Target, a dirigent protein from Actinomycetes (possibly a single domain of it): MTGLTTSTMVILEGGPRDLPKRVVPGPILDGRLKIQFRGGYEHFEATDHRRETPFGVLTVYEWTLRTEMAE

Starting design, a 90-residue minibinder: SKKMEKEVSAMLAALEKRWDTGNFTTAVALEKEFKGKDVTAEAWLERKKDGIYLNFAILYPDHTKNLKSVRVTKGEMEKEVREFIEFLNQ

Backbone model:
């Protein structure tokens, strides 16, 4: 392998209705995910819930809060 | 460059395998240095009602930035992968 790895996909629930992607690559270790959106960050945390999708059973990450940052 | 072509070929082959098997539950990730930071460059396929989309993102140490989502056929993936890798090398 020429430096390639694999990330397991997760499904995002909650947060802004216009978040464009709900199935995204998940973190491997700490069960927290922070996604840049509209000049800020949407924060998600892994739950113990899973959801059936056409491509498999995915861990649900639930929205917890939004933070704003200037960059 | 020969490094860029190897990266393009590797990512493309991994995406083509996902396309051919229909298993879109994982992303292909490539470790890169981008603008002085160590990042993970990610690409994955997504089925939507109107077709299959190829998605690209950069994972920074503390957040993810989604870059592009584009509807593609299998043959169109190479152009998109090449553009992504070129972007990462600038």
């Amino acid at each position: 392998m020429t430096g390639l790895t694999t990330s397991t996909m997760v499904i995002l629930e909650g947060g802004p209705r216009d978040l464009p992607k709900r199935v995204v690559p998940g973190p491997i270790l700490d069960g927290r995910l922070k996604i840049q959106f509209r000049g800020g960050y949407e924060h998600f945390e892994a739950t113990d819930h899973r959801r059936e999708t056409p491509f498999g059973v995915l861990t649900v990450y639930e929205w917890t809060l939004r933070t704003e940052m200037a960059e | 460059s020969k490094k860029m072509e190897k990266e393009v070929s590797a990512m493309l082959a991994a995406l083509e395998k996902r396309w051919d098997t229909g298993n879109f539950t994982t992303a292909v990730a490539l470790e890169k240095e981008f603008k002085g930071k160590d990042v993970t460059a990610e690409a994955w396929l997504e089925r939507k009602k109107d077709g299959i989309y190829l998605n690209f993102a950069i994972l920074y140490p503390d957040h993810t930035k989604n870059l592009k989502s584009v509807r593609v056929t299998k043959g169109e993936m190479e152009k998109e992968v090449r553009e992504f890798i070129e972007f990462l090398n600038q």

The site spans several target strands and their loops, chiefly Thr2 to Met9, Pro20 to Ile28 and Arg32 to Gln36, along with Tyr41, Pro54 and Phe55. The starting design has no reliable placement on the target. All structures and outcomes here come from computation, not measurement.

## Mutant 1

What does mutating binder glutamate 42 to tyrosine do? The glutamate lies in strand 2, with no contacts that can be assigned.

Prediction: The mutation is computed to be favorable, giving the best design so far. The binder now settles on the target, with Tyr42 against target Ser7 and Pro25. A ring probably suits the proline's nonpolar face better than a charge does.

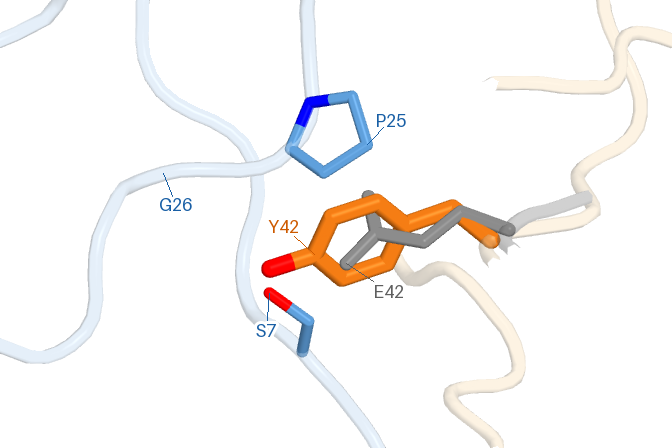
Glutamate 42 to tyrosine near target Ser7, Pro25 and Gly26, with the old side chain gray, the new one orange and target residues blue. Throughout, dashed lines are the polar contacts of just the one model drawn; the text follows the consensus of the predictions, so the two can differ.

## Mutant 2

Binder Met11, in helix 1, grazes target Leu4. What follows from changing methionine 11 to glutamate?

Prediction: Computed binding goes down sharply, so methionine stays. The binder can no longer be placed reliably, perhaps because a charge is costly beside the hydrophobic leucine.

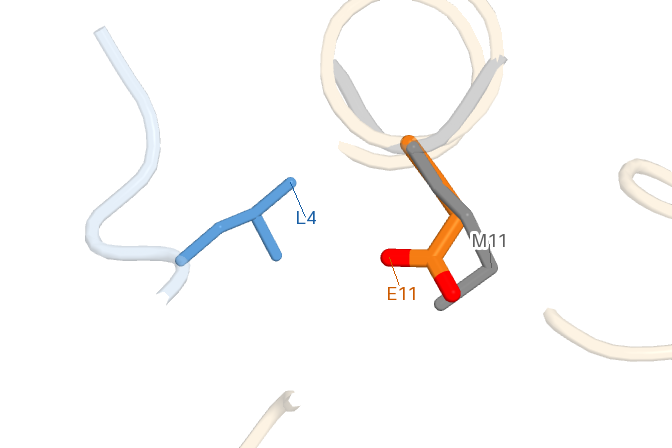
Methionine 11 to glutamate, overlaid on the earlier design's pose beside target Leu4.

## Mutant 3

How does the binder respond to alanine 27 to glutamate plus histidine 63 to isoleucine? In strand 1, Ala27 shares a backbone hydrogen bond with target Ser7 and rests on Pro25. In strand 4, His63 meets target Lys34 and Tyr41.

Prediction: The pair brings a large predicted loss and is dropped. No dependable binding position remains. Glutamate may crowd target Pro25, but the two effects cannot be separated.

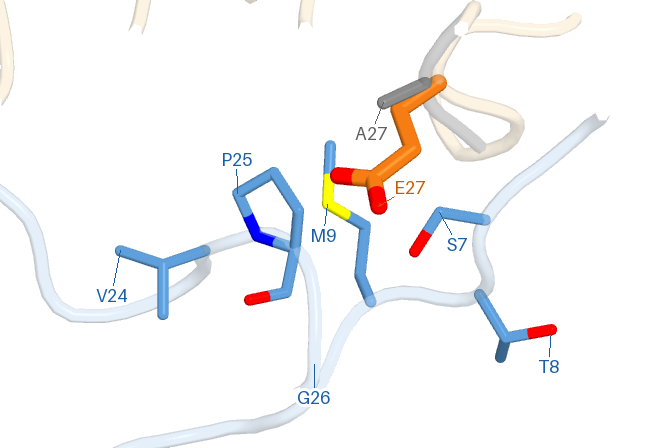
Alanine 27 to glutamate, overlaid on the earlier pose near target Ser7, Met9 and Pro25.

## Mutant 4

What about valine 28 to histidine, where the binder's first strand leans on target Leu4?

Prediction: This is expected to hurt badly and is not kept. The binder's placement becomes uncertain. A polar ring is probably a poor partner for the leucine.

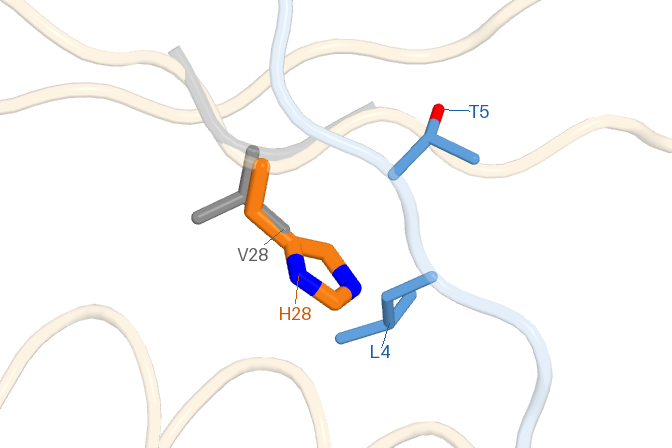
Valine 28 to histidine, overlaid on the earlier pose by target Leu4 and Thr5.

## Mutant 5

At that same contact with target Leu4, what does valine 28 to leucine do?

Prediction: Computed binding goes up greatly, and this becomes the best design so far. Leu28 still meets target Leu4, while binder Ala10 loses its packing there and binder Phe24 leaves target Phe55. The longer hydrocarbon side chain may fit better, though the contacts do not explain so large a gain.

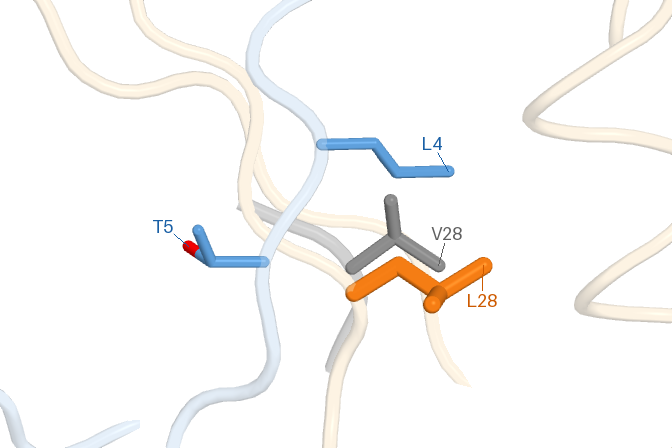
Valine 28 to leucine beside target Leu4 and Thr5.

## Mutant 6

Binder Tyr42 now touches target Ser7, Pro25 and Pro27. How does tyrosine 42 to phenylalanine fare?

Prediction: Computed binding is about the same, and tyrosine stays. Phe42 keeps the contacts with target Ser7 and Pro25 but not Pro27, suggesting that the ring matters more than the hydroxyl.

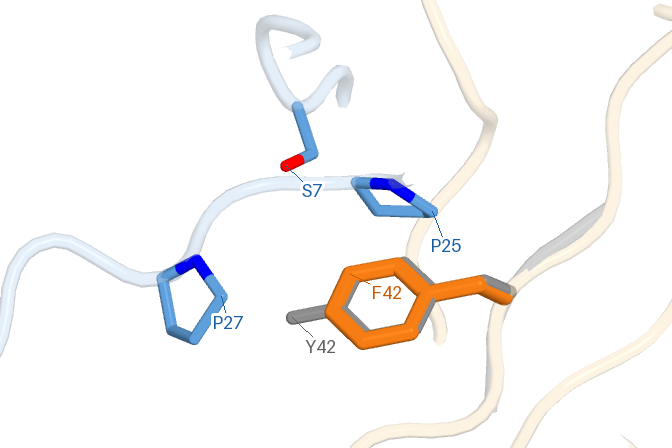
Tyrosine 42 to phenylalanine with target Ser7, Pro25 and Pro27.

## Mutant 7

What comes of threonine 25 to tryptophan, at a binder loop residue that rests on target Phe55?

Prediction: The mutation is computed to be unfavorable, so threonine remains. Trp25 reaches target Val23 and Leu58 as well as Phe55, but binder Glu46 loses its contact with Phe55. The bulky ring may disturb neighboring packing more than its added contacts repay.

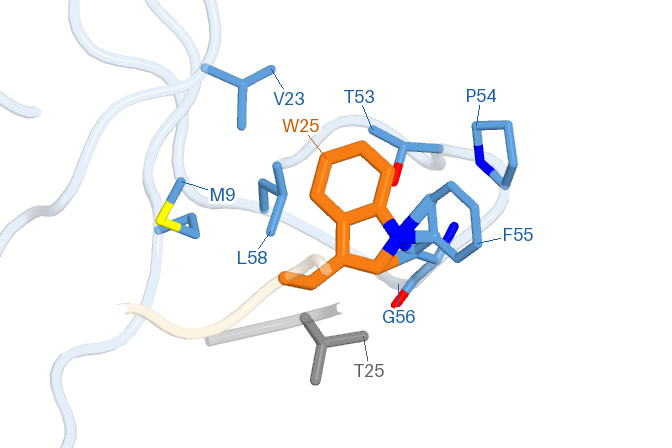
Threonine 25 to tryptophan among target Val23, Pro54, Phe55 and Leu58.

## Mutant 8

What if binder strand 4 takes both histidine 63 to glycine and serine 69 to tryptophan? His63 lies against target Lys34 and Tyr41 and hydrogen-bonds to Gln36. Ser69 hydrogen-bonds to target Lys21.

Prediction: The pair is expected to help, and both mutations join the best design so far. Gly63 only brushes target Lys34 and Tyr41, while Trp69 lies on target Pro20 and Lys21. Binder Asp62 gains a hydrogen bond to target Tyr41, and binder Thr64 and Asn66 meet target Ile35 and Lys21, respectively. Tryptophan may cover nonpolar surface while glycine lets the strand adjust, but neither can be credited alone.

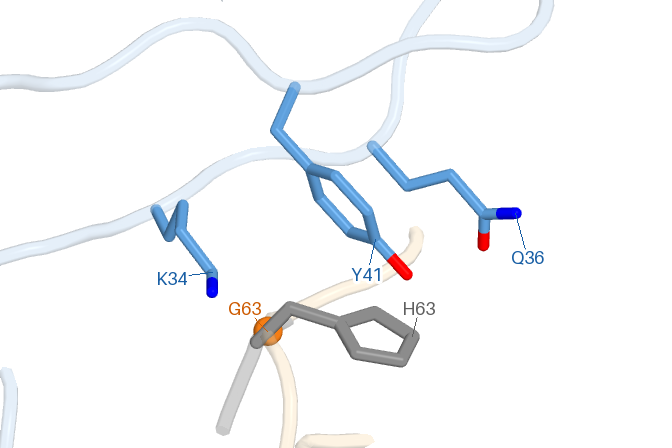
Histidine 63 to glycine near target Lys34, Gln36 and Tyr41.

## Mutant 9

Binder Met11 lightly touches target Leu4, and binder Leu28 now just skims Leu4 and Thr5. What happens with methionine 11 to arginine and leucine 28 to serine?

Prediction: Together they are computed to be strongly unfavorable, and neither is kept. The complex has no trustworthy arrangement. Both put polar groups near target Leu4, a plausible cause, though either could be responsible.

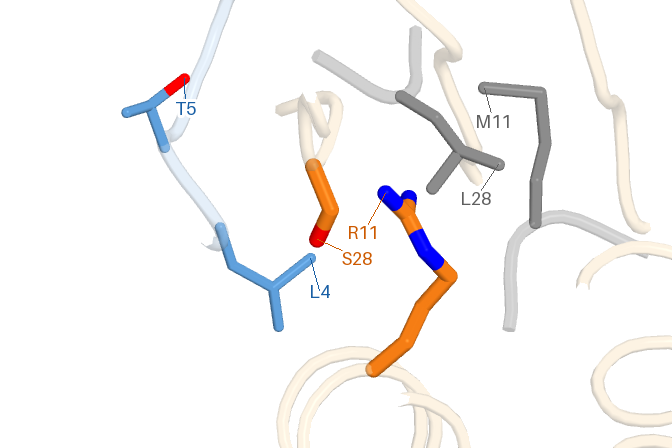
Leucine 28 to serine and methionine 11 to arginine by target Leu4 and Thr5.

## Mutant 10

In strand 4, binder Asn66 sits against target Lys21. What is the effect of asparagine 66 to aspartate?

Prediction: The predicted loss is large, so asparagine stays. Asp66 forms no salt bridge with the lysine and only grazes target Gln36. The backbone hydrogen bond with target Lys34 passes from binder Thr64 to Lys65, which also bonds to the backbone of target Pro25. Thr64 trades target Ile35 for Tyr41, and binder Asp62 loses its bond to Tyr41. The new charge may unsettle how this strand lies.

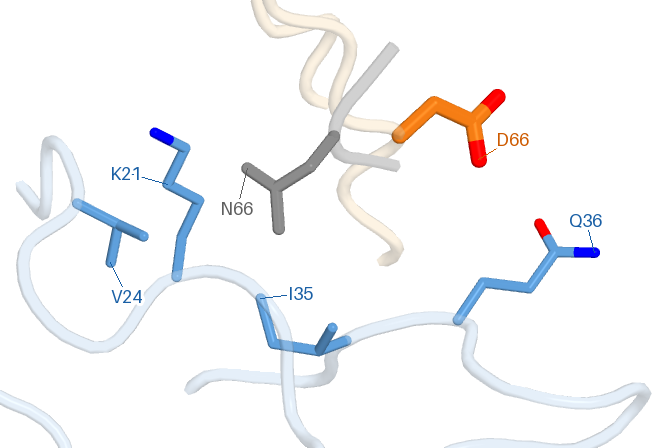
Asparagine 66 to aspartate with target Lys21, Val24, Ile35 and Gln36.

## Mutant 11

How does alanine 27 to isoleucine play out? This binder alanine pairs its backbone with target Ser7 and touches Pro25.

Prediction: Computed binding goes down steeply, and alanine is retained. The binder has no reliable position. Since the glutamate-bearing pair fares similarly, there may be room only for a small side chain where these strands meet.

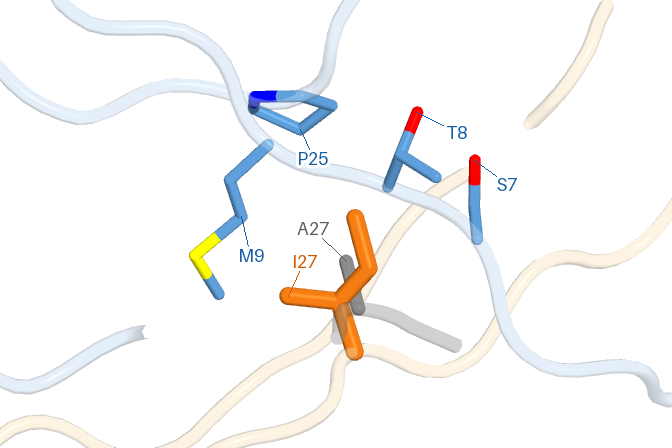
Alanine 27 to isoleucine near target Ser7, Thr8, Met9 and Pro25.

## Mutant 12

Binder Trp44, in strand 2, covers target Met9 and Pro25. What does tryptophan 44 to phenylalanine do?

Prediction: It is computed to be roughly neutral, and tryptophan stays. Phe44 holds the same partners, so the smaller ring seems sufficient. Nearby, binder Phe24 replaces Thr25 against target Phe55, and Thr25 gains a backbone hydrogen bond with target Met9.

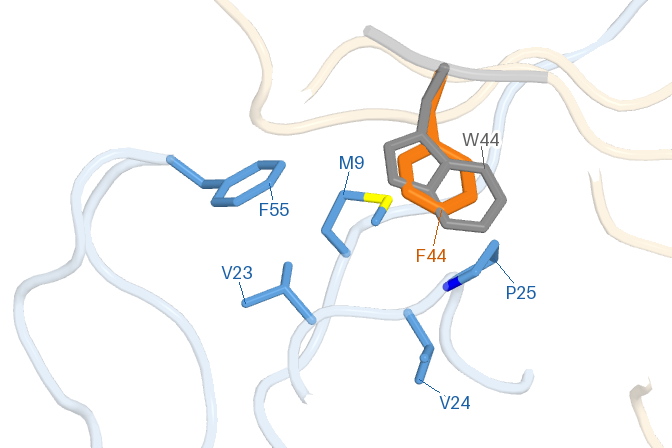
Tryptophan 44 to phenylalanine with target Met9, Val23, Pro25 and Phe55.

## Mutant 13

What about alanine 10 to valine, where binder helix 1 just reaches target Leu4?

Prediction: This is expected to hurt greatly and is set aside. Val10 makes fuller contact with Leu4, but the distant binder residues Asp62, Thr64 and Lys65 change contacts just as in mutant 10. The added bulk might nudge the whole binder, though the local contact does not explain the loss.

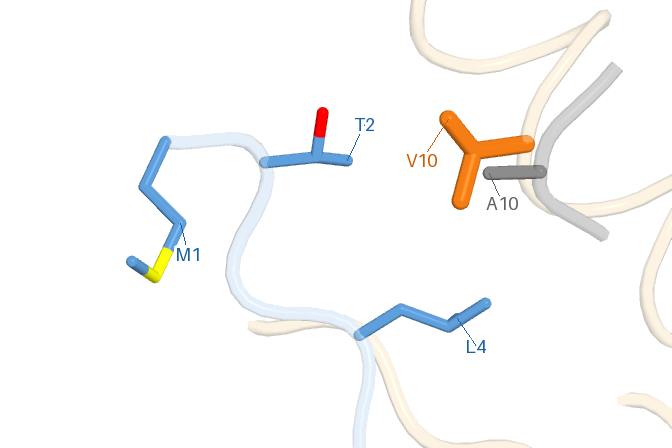
Alanine 10 to valine beside target Met1, Thr2 and Leu4.

## Mutant 14

Binder Lys65, in strand 4, leans on target Gln36. What results from lysine 65 to leucine?

Prediction: A predicted gain makes this the best design so far. Leu65 nestles against target Val24 and Leu33 and takes over from binder Thr64 in backbone bonding with target Lys34. That lysine also gains a salt bridge with binder Asp62, a backbone hydrogen bond with Gly63 and packing from Thr64. Binder Glu46 and Asp62 let go of target Phe55 and Tyr41, respectively. Leucine probably anchors the strand in a hydrophobic patch less suited to lysine.

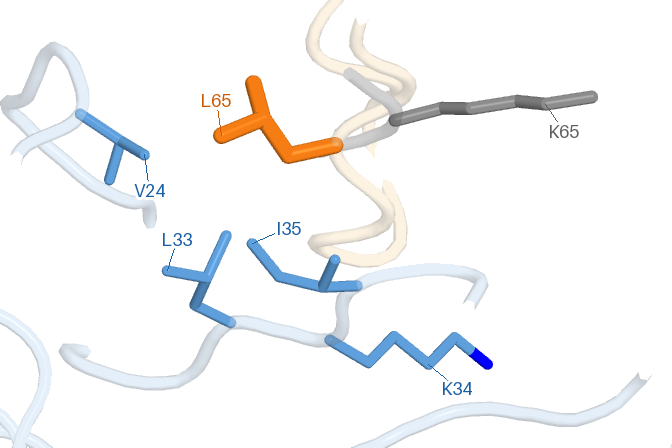
Lysine 65 to leucine near target Val24, Leu33, Lys34 and Ile35, with the old binder overlaid on the new pose.

## Mutant 15

How do arginine 18 to alanine and leucine 65 to isoleucine act together? Binder Arg18, in helix 1, brushes target Thr6. Binder Leu65 contacts target Val24 and Leu33 and pairs with the Lys34 backbone.

Prediction: Computed binding goes down, so neither is carried forward. Ala18 has no lasting target contact, and Ile65 keeps Leu33 and the backbone bond but misses Val24. Binder Thr26 and Leu67 also lose target Thr6 and Ile35, respectively. Isoleucine's branching may fit less well, but removing the arginine could matter too.

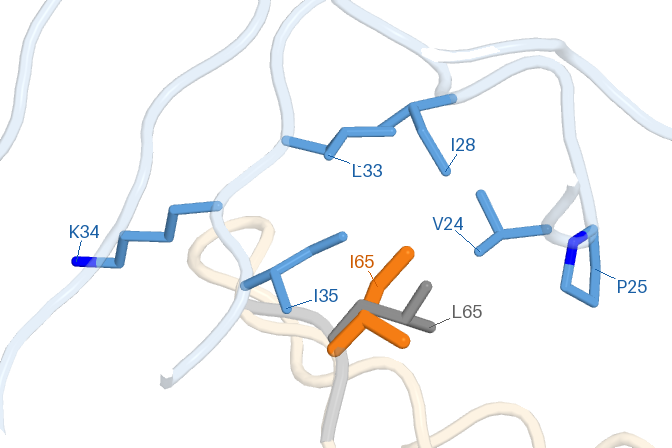
Leucine 65 to isoleucine among target Val24, Leu33, Lys34 and Ile35.

## Mutant 16

With strand 4 changed, what does tyrosine 42 to phenylalanine do now? The binder tyrosine rests on target Ser7 and Pro25.

Prediction: Again, computed binding is essentially unchanged, and tyrosine is kept. Phe42 makes the same contacts, another sign that the hydroxyl adds little.

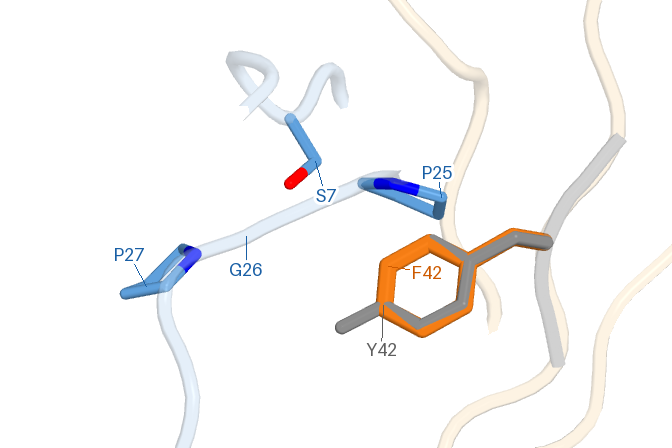
Tyrosine 42 to phenylalanine near target Ser7, Pro25, Gly26 and Pro27.

## What does this target want from a binder?

The best design overall is mutant 14: SKKMEKEVSAMLAALEKRWDTGNFTTALALEKEFKGKDVTAYAWLERKKDGIYLNFAILYPDGTLNLKWVRVTKGEMEKEVREFIEFLNQ

It carries valine 28 to leucine, glutamate 42 to tyrosine, histidine 63 to glycine, lysine 65 to leucine and serine 69 to tryptophan. Its predicted gain over the start is large, and its interface is modelled with confidence.

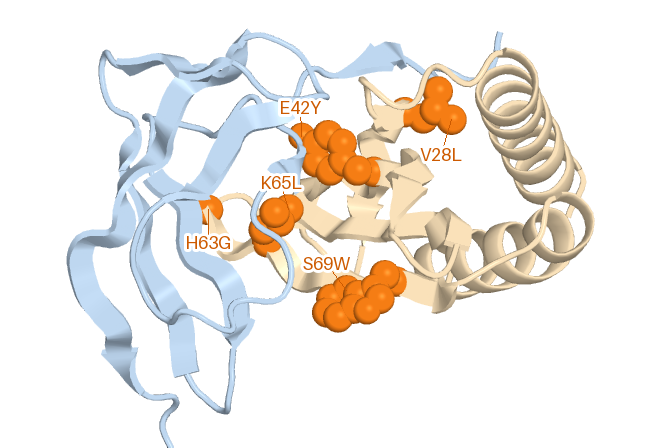
The whole final complex, with the target pale blue, the binder pale orange and side chains that differ from the start as orange spheres.

The predictions favor backbone pairing in two places: binder Ala27 and Ala29 with target Ser7 and Thr5, and binder Gly63 and Leu65 with target Lys34, which also forms a salt bridge with binder Asp62.

Around these bonds, they favor well-fitted nonpolar side chains on the binder. Leucine 28 meets target Leu4, and leucine 65 meets target Val24 and Leu33. Aromatic rings at 42 and 44 cover target Ser7, Met9 and Pro25, with phenylalanine serving about equally at either position. Tryptophan 69, over target Pro20 and Lys21, is favored in combination with glycine 63.

The predictions argue against charged or polar replacements at binder positions 11 and 28, aspartate at 66, and extra bulk at 10, 25 and 27, where the original small side chains are preferred.